# Design review: a minibinder for a bis(5'-nucleosyl)-tetraphosphatase

The binder covers a mostly helical surface of the symmetrical bis(5'-nucleosyl)-tetraphosphatase from Eubacteriales, where leucines and aromatic side chains lie among lysines and acidic residues. The target sequence may represent one domain of the enzyme.

Target: MNVAEACYDLAERFDADKKRCYLAGLLHDIMKEDLPESQRQMTIDSGMAPDPAEIDTPALWHAVAGAAFVRDKLGITDEEILAGIRFHTIGCAKMTKLEKIVYLGDMISAERSYKDVDKFRKICRDDLDKAMSVALIYNIGDVCKKCGYLPRYTFEAYNYYLKYNKNKESL

Starting binder, 80 residues: MTEEEKDAKIQALIAQIRALLDQLSAVDARMRKDAREHGGLPPGQRQDYLDQQEVLKAKARGLGREFFAYVRQIKALERQ

Backbone model:
């Protein structure tokens, strides 16, 4: 719910489809509480080209499994909503406005309290593309500190969005 | 429960989910209509509009909670 509201508010600010952004935010974590083995198998069987880093990283399974559940069980075929769920953890290059809103909404929802979250909320409300670069810097830094696998999609997203962050701002 | 009965219950829950999504669409349509008609008023003259927007947001949150309750029921049936 908090993420859906954050997505709605960003959609209103950037003149995006508020209903679709709200719905994508509502759905983004639909599989998060399911058994890890079920999430992993749904990720493998998804047809959504999970990369090896995703298959080997349990925390990433719910995004791919969630998109598959929404497509296959709920019959929602809106490809932009499905991609917003699919990539909300790792990002990808050339995301649509809705997809960026879901990614960023998950990071700035009302319950979030990490250091500098209010600074990041202001960046998100100002410029979605700059916000993507700032978010990816933060998330990649966290992955590296935890010695985690870095998905290829995430690396490509970082390189793509860096040009929108000319001041090289980070959190 | 037979497999046929389980499938029927799941289909009924999916129908309820689709009805909830239609209700969310209607809430959004009403919020957009009210914003077009009253959102441009000066801040001191639009308190009724702001109050109604909050009511509509609360309704959307309630529909969201019902949505996840139905999803949980579908998942429980699929485990059986």
């Amino acid at each position: 719910m908090n993420v859906a509201e954050a997505c709605y508010d960003l959609a209103e600010r950037f003149d995006a489809d508020k209903k679709r952004c709200y719905l994508a935010g509502l759905l983004h974590d639909i599989m998060k509480e399911d058994l890890p083995e079920s999430q992993r198998q749904m990720t493998i069987d998804s047809g959504m080209a999970p990369d090896p880093a995703e298959i080997d990283t349990p925390a990433l399974w719910h995004a791919v499994a969630g998109a598959a559940f929404v497509r296959d069980k709920l019959g929602i075929t809106d490809e932009e909503i499905l991609a917003g769920i699919r990539f909300h953890t790792i990002g990808c290059a050339k995301m649509t406005k809705l997809e960026k809103i879901v990614y960023l909404g998950d990071m700035i929802s009302a319950e979030r309290s990490y250091k500098d979250v209010d600074k990041f909320r202001k960046i998100c409300r100002d410029d979605l593309d700059k916000a993507m670069s700032v978010a990816l810097i933060y998330n990649i830094g966290d992955v590296c500190k935890k010695c985690g696998y870095l998905p290829r999609y995430t690396f490509e997203a970082y390189n793509y969005y860096l040009k929108y962050n000319k001041n090289k701002e980070s959190l | 429960m037979t497999e046929e009965e389980k499938d029927a219950k799941i289909q009924a829950l999916i129908a309820q989910i689709r009805a909830l999504l239609d209700q969310l669409s209607a809430v959004d349509a009403r919020m957009r209509k009210d914003a077009r008609e009253h959102g441009g008023l000066p801040p001191g003259q639009r308190q009724d509009y702001l109050d109604q927007q909050e009511v509509l947001k609360a309704k959307a949150r309630g529909l969201g909670r019902e949505f996840f309750a139905y999803v949980r029921q579908i998942k429980a049936l699929e485990r059986q």

All structures and binding outcomes here are computed predictions, and none comes from an experiment. The binder meets the target with two helices. Each trial makes one or more swaps in the parent sequence, meaning the best design up to that point, and is judged against it.

## 1. Asp28Glu and Lys75Met

Think of Asp28Glu with Lys75Met as a predicted downgrade to binding. In the parent sequence, Asp28 on the first helix hydrogen-bonds to target Tyr8. Lys75 on the second forms a salt bridge with target Asp34 and a hydrogen bond to the backbone of Ile30. Methionine can make neither of lysine's bonds, but the variant has no reliable pose and either swap could be responsible. Both are dropped.

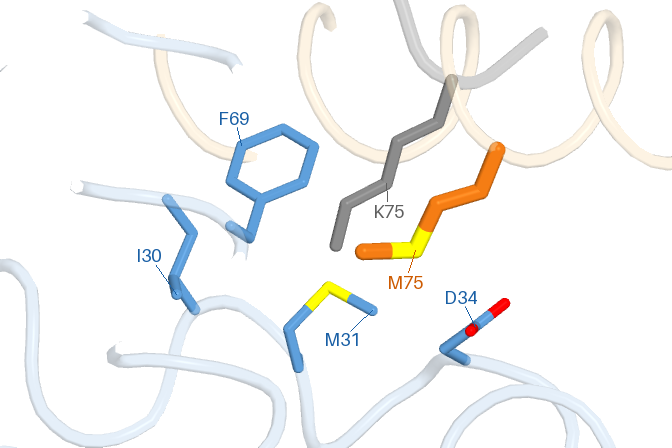
Lys75Met beside target Ile30, Met31, Asp34 and Phe69, with the old side chain gray, the new one orange and target residues blue. These views use one predicted model apiece and draw its polar contacts as dashes; the text counts only contacts that most of the models share.

## 2. Arg18Phe

If Arg18Phe is applied to the binder, binding is predicted to go up. Arg18, on the first helix, hydrogen-bonds to the backbone of target Leu74, whereas phenylalanine rests against target Ile76 in the adjoining loop. Covering that nonpolar side chain seems to be worth more than the hydrogen bond. Phe18 joins the parent sequence.

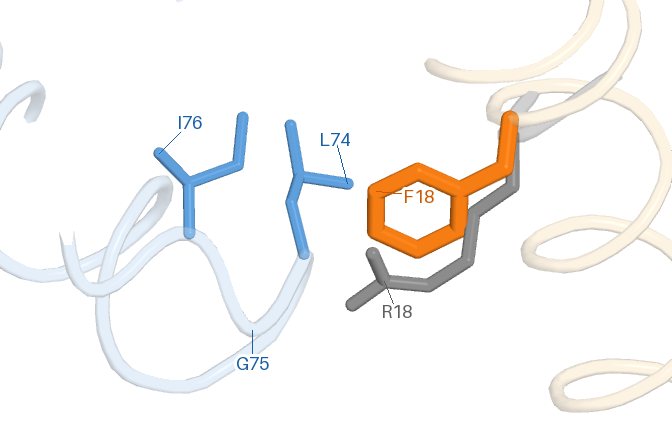
Arg18Phe with target Leu74, Gly75 and Ile76.

## 3. Ile17Lys

In the Ile17Lys variant, predicted recognition of the target is far poorer than in the parent sequence. Ile17, on the first helix, only grazes target Leu74, and the lysine variant cannot be placed with confidence. So light a contact hardly explains the loss, though a charge may be unwelcome in these nonpolar surroundings. Ile17 stays.

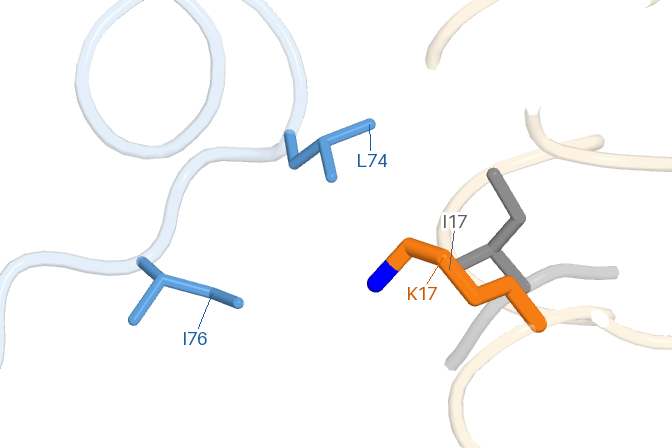
Ile17Lys with target Leu74 and Ile76.

## 4. Leu21Met

Think of Leu21Met as a roughly neutral swap for predicted binding. Leu21, on the first helix, lies against target Leu23. Methionine keeps that contact and also reaches target Ile76, without a clear benefit. Either hydrophobic side chain appears to serve, and the parent sequence keeps leucine.

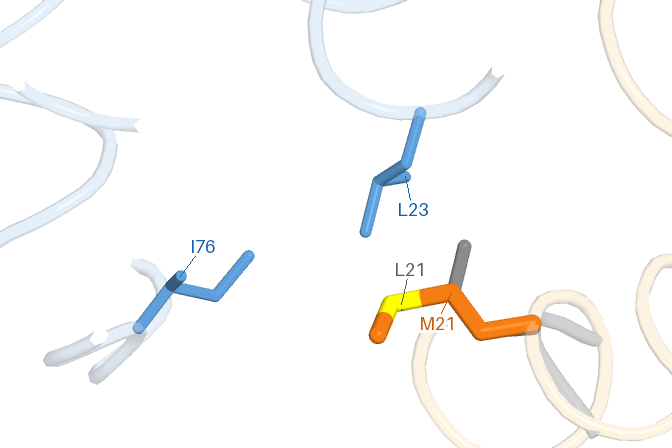
Leu21Met with target Leu23 and Ile76.

## 5. Leu24Ile and Val71Tyr

With Leu24Ile and Val71Tyr applied together, binding is expected to fall sharply. Leu24 on the first helix touches target Tyr22, while Val71 on the second sits against target Ile30 and Phe69. The variant yields no dependable pose. Tyrosine may be too bulky for valine's place, or isoleucine's branching may fit poorly, and this trial cannot separate the two. Neither is kept.

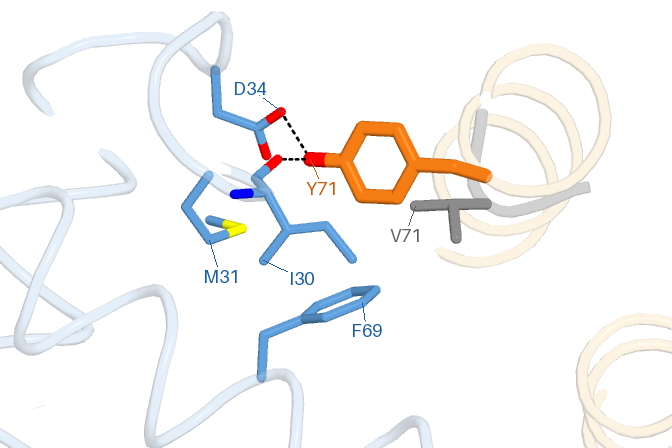
Val71Tyr with target Ile30, Met31, Asp34 and Phe69.

## 6. Ser25Lys

In the Ser25Lys variant, modelled recognition is much poorer than in the parent sequence. Ser25, on the first helix, sits against target Lys19. The swap would put a long, positive side chain beside another, so crowding or repulsion is a plausible cause, although there is no trustworthy pose to check. Serine is retained.

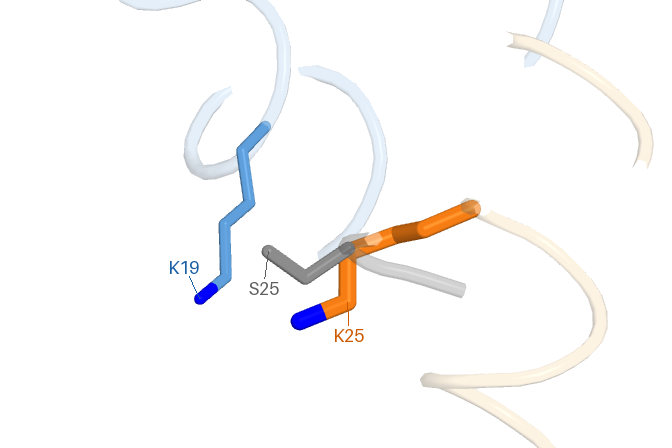
Ser25Lys next to target Lys19.

## 7. Phe67Tyr

Think of Phe67Tyr as a step down in predicted binding. From the second helix, Phe67 covers target Leu26, Leu27 and Ile30. Tyrosine adds only a hydroxyl, yet the variant's placement becomes uncertain. This hydrophobic patch probably offers the polar group little room and no partner. Phe67 remains.

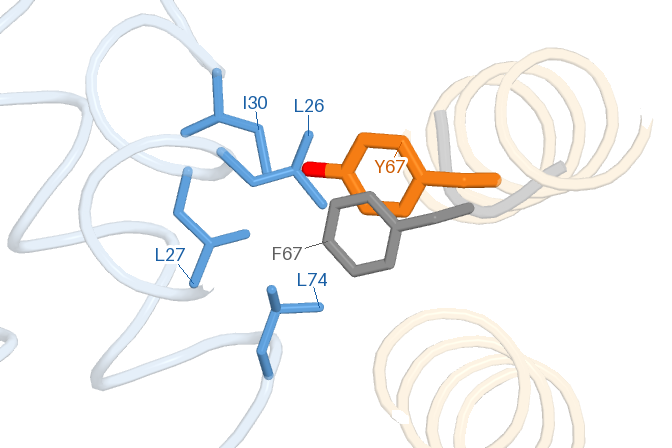
Phe67Tyr with target Leu26, Leu27, Ile30 and Leu74.

## 8. Asp28Gln and Gln53Met

If Asp28Gln and Gln53Met are applied, predicted binding rises substantially. Asp28 in the parent sequence lies against target Tyr8. Glutamine keeps that contact, adds Tyr22 and hydrogen-bonds to Glu5, as suits a longer, neutral amide near an acidic residue. Elsewhere, binder Ile14 meets target Leu74, and binder Arg36 forms a salt bridge with target Glu12.

Position 53, on the second helix, has no lasting target contact before or after. The contacts point toward Gln28, but the gain belongs to the pair, and both are carried forward.

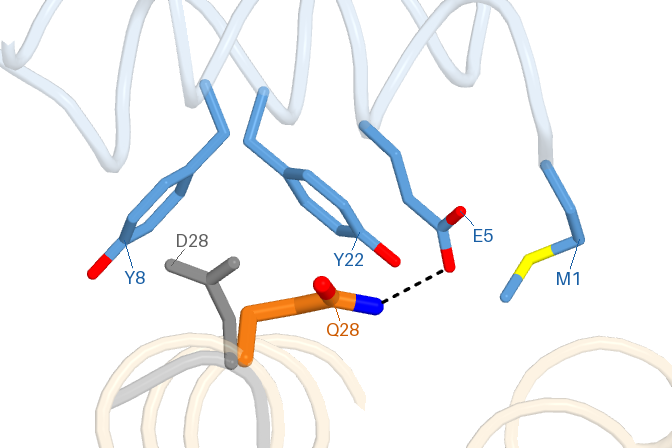
Asp28Gln with target Met1, Glu5, Tyr8 and Tyr22, the old binder superimposed on the new pose.

## 9. Gln28Val

In the Gln28Val variant, computed recognition is poorer than in the parent sequence. Valine still touches target Tyr8 and Tyr22 but loses Glu5, hydrogen bond included. This suggests that glutamine's reach and polar tip contribute something beyond packing against the rings. Gln28 stays.

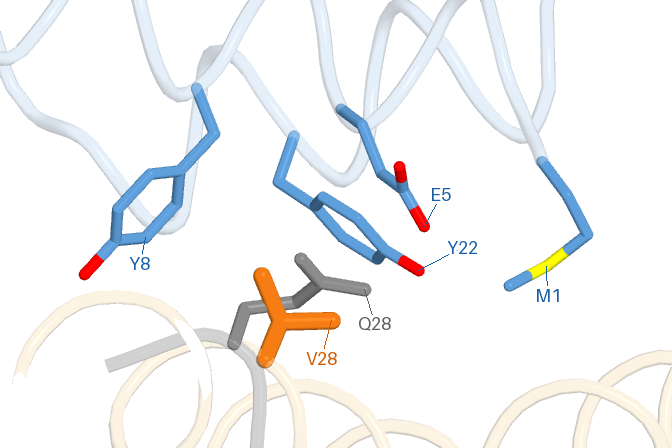
Gln28Val with target Met1, Glu5, Tyr8 and Tyr22.

## 10. Glu78Leu

Think of Glu78Leu as a predicted upgrade to binding. Glu78, near the end of the second helix, forms a salt bridge with target Lys73. Leucine gives up the charge pairing, still lies along Lys73 and adds target Phe69. A salt bridge at the rim competes with water, so nonpolar packing may be the better trade. Leu78 enters the parent sequence.

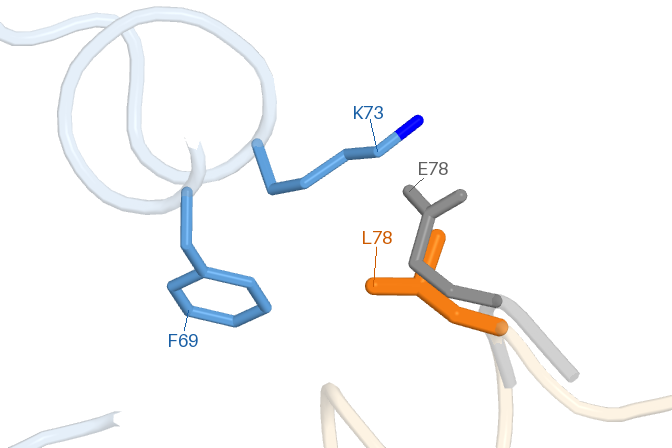
Glu78Leu with target Phe69 and Lys73.

## 11. Gly64Leu

If Gly64Leu is applied, binding is expected to go down. Gly64, on the second helix, just brushes target Met1, while leucine presses against both Met1 and Leu26. However, binder Leu21 loses target Lys19 and Tyr22, and binder Gln28 no longer packs against target Glu5. The added bulk may prop the first helix out of position. Glycine is kept.

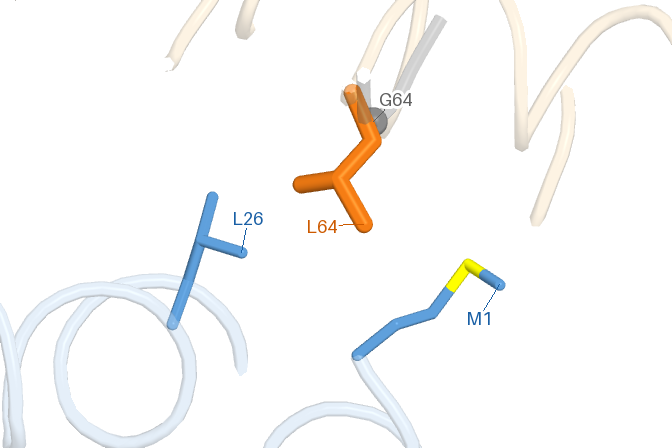
Gly64Leu with target Met1 and Leu26.

## 12. Phe18Arg

In the Phe18Arg variant, predicted recognition falls below that of the parent sequence. Restoring arginine trades the contact with target Ile76 for glancing ones with Leu74 and Gly75, and binder Leu21 comes away from target Lys19 and Tyr22. As in trial 2, the nonpolar ring seems the better fit, and Phe18 remains.

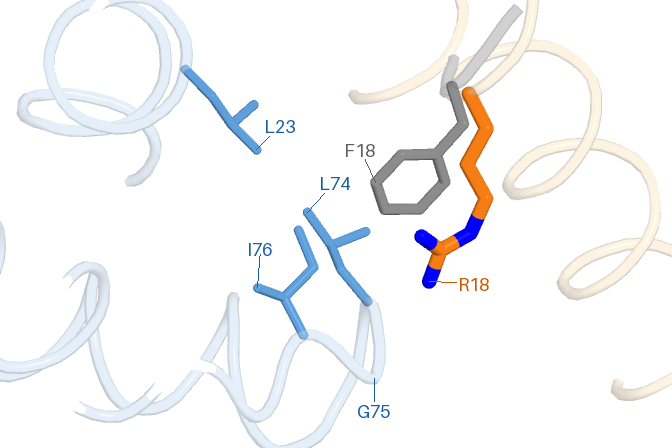
Phe18Arg with target Leu23, Leu74, Gly75 and Ile76.

## 13. Asp22Tyr

Think of Asp22Tyr as a large downgrade to modelled binding. Asp22, on the first helix, forms a salt bridge with target Lys19, and tyrosine finds no consistent contact in its place. Binder Leu21 also loses target Lys19 and Tyr22, and binder Leu78 loses target Phe69. This charge pair may therefore help seat the whole binder. Asp22 is retained.

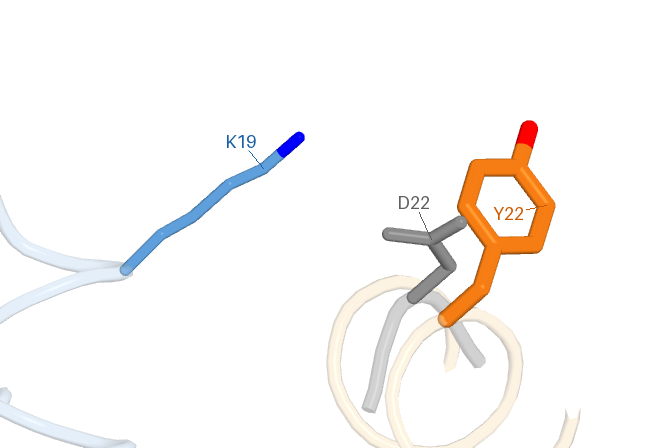
Asp22Tyr next to target Lys19.

## 14. Phe67Ile

If Phe67Ile is applied, predicted binding drops steeply. Phe67 lies on target Leu26 and Leu27, whereas isoleucine scarcely reaches Leu26. Binder Ser25, Arg61 and Val71 pick up contacts, but Leu21 loses target Lys19 and Tyr22, and Gln28 loses its hydrogen bond to target Glu5. Taken with the tyrosine result, this suggests that the patch needs both the reach and the nonpolar character of phenylalanine, which stays.

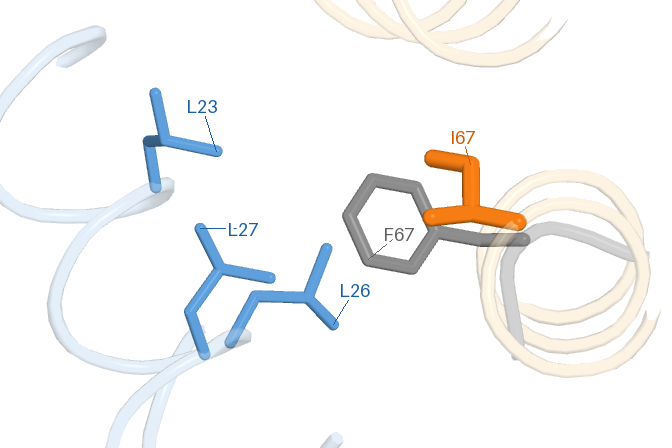
Phe67Ile with target Leu23, Leu26 and Leu27.

## 15. Lys6Leu and Asp7Arg

In the variant with Lys6Leu and Asp7Arg, predicted recognition improves over the parent sequence. Both positions lie early in the first helix and previously had no persistent target contact. Leu6 still has none, but Arg7 lies against target Lys73 and Leu74, presumably helped by its long side chain.

The pose also shifts. Binder Gln11 gains a hydrogen bond to the backbone of target Leu74, Ile14 moves from target Leu74 to Leu23, and Ile17 meets target Tyr22. Binder Phe18 leaves target Ile76, and Leu21 leaves target Leu23. Neither swap can be credited alone, and both are kept.

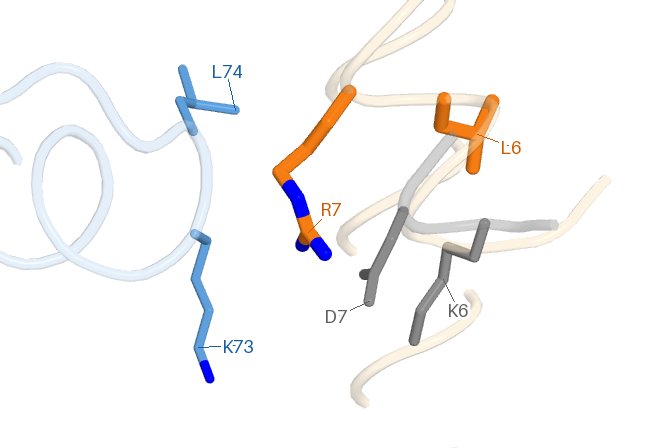
Asp7Arg and Lys6Leu with target Lys73 and Leu74, the old binder superimposed on the new pose.

## What this target wants

The best design carries Lys6Leu, Asp7Arg, Arg18Phe, Asp28Gln, Gln53Met and Glu78Leu. It is predicted to bind far better than the starting binder, with a confidently modelled interface.

Final binder: MTEEELRAKIQALIAQIFALLDQLSAVQARMRKDAREHGGLPPGQRQDYLDQMEVLKAKARGLGREFFAYVRQIKALLRQ

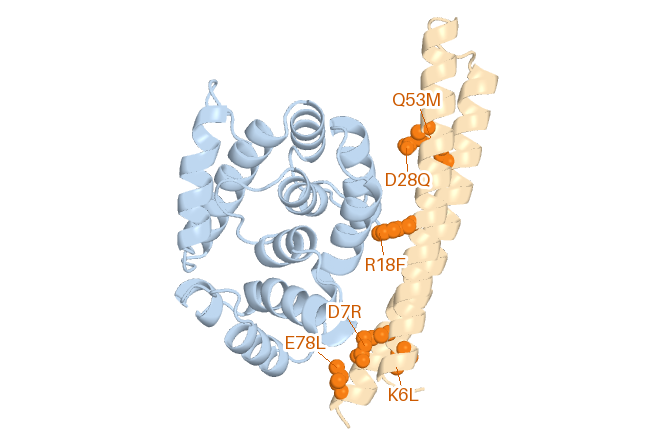
The final complex, with the target pale blue, the binder pale orange and side chains that differ from the start as orange spheres.

On the second helix, the predictions favor hydrophobic cover. Binder Phe67, Phe68 and Val71 span target Leu26, Leu27, Ile30 and Phe69, while Leu78 lies along target Lys73. Binder Arg61 and Lys75 flank this patch, pairing with target Glu5 and Asp34, though neither is tested alone.

On the first helix, they favor nonpolar side chains at positions 17, 18 and 21, which finally sit around target Lys19, Tyr22 and Leu23. They also favor aspartate at 22 opposite target Lys19, a small polar serine at 25, and glutamine at 28, which in the final pose hydrogen-bonds to target Tyr8. Arg7, accompanied by Leu6, extends the interface to target Lys73 and Leu74.

The predictions argue against lysine at binder positions 17 and 25, arginine at 18, tyrosine at 22, valine at 28, leucine's bulk at 64, and tyrosine or isoleucine at 67. They favor new contacts that leave the binder well seated, since a local gain can come with losses across the interface.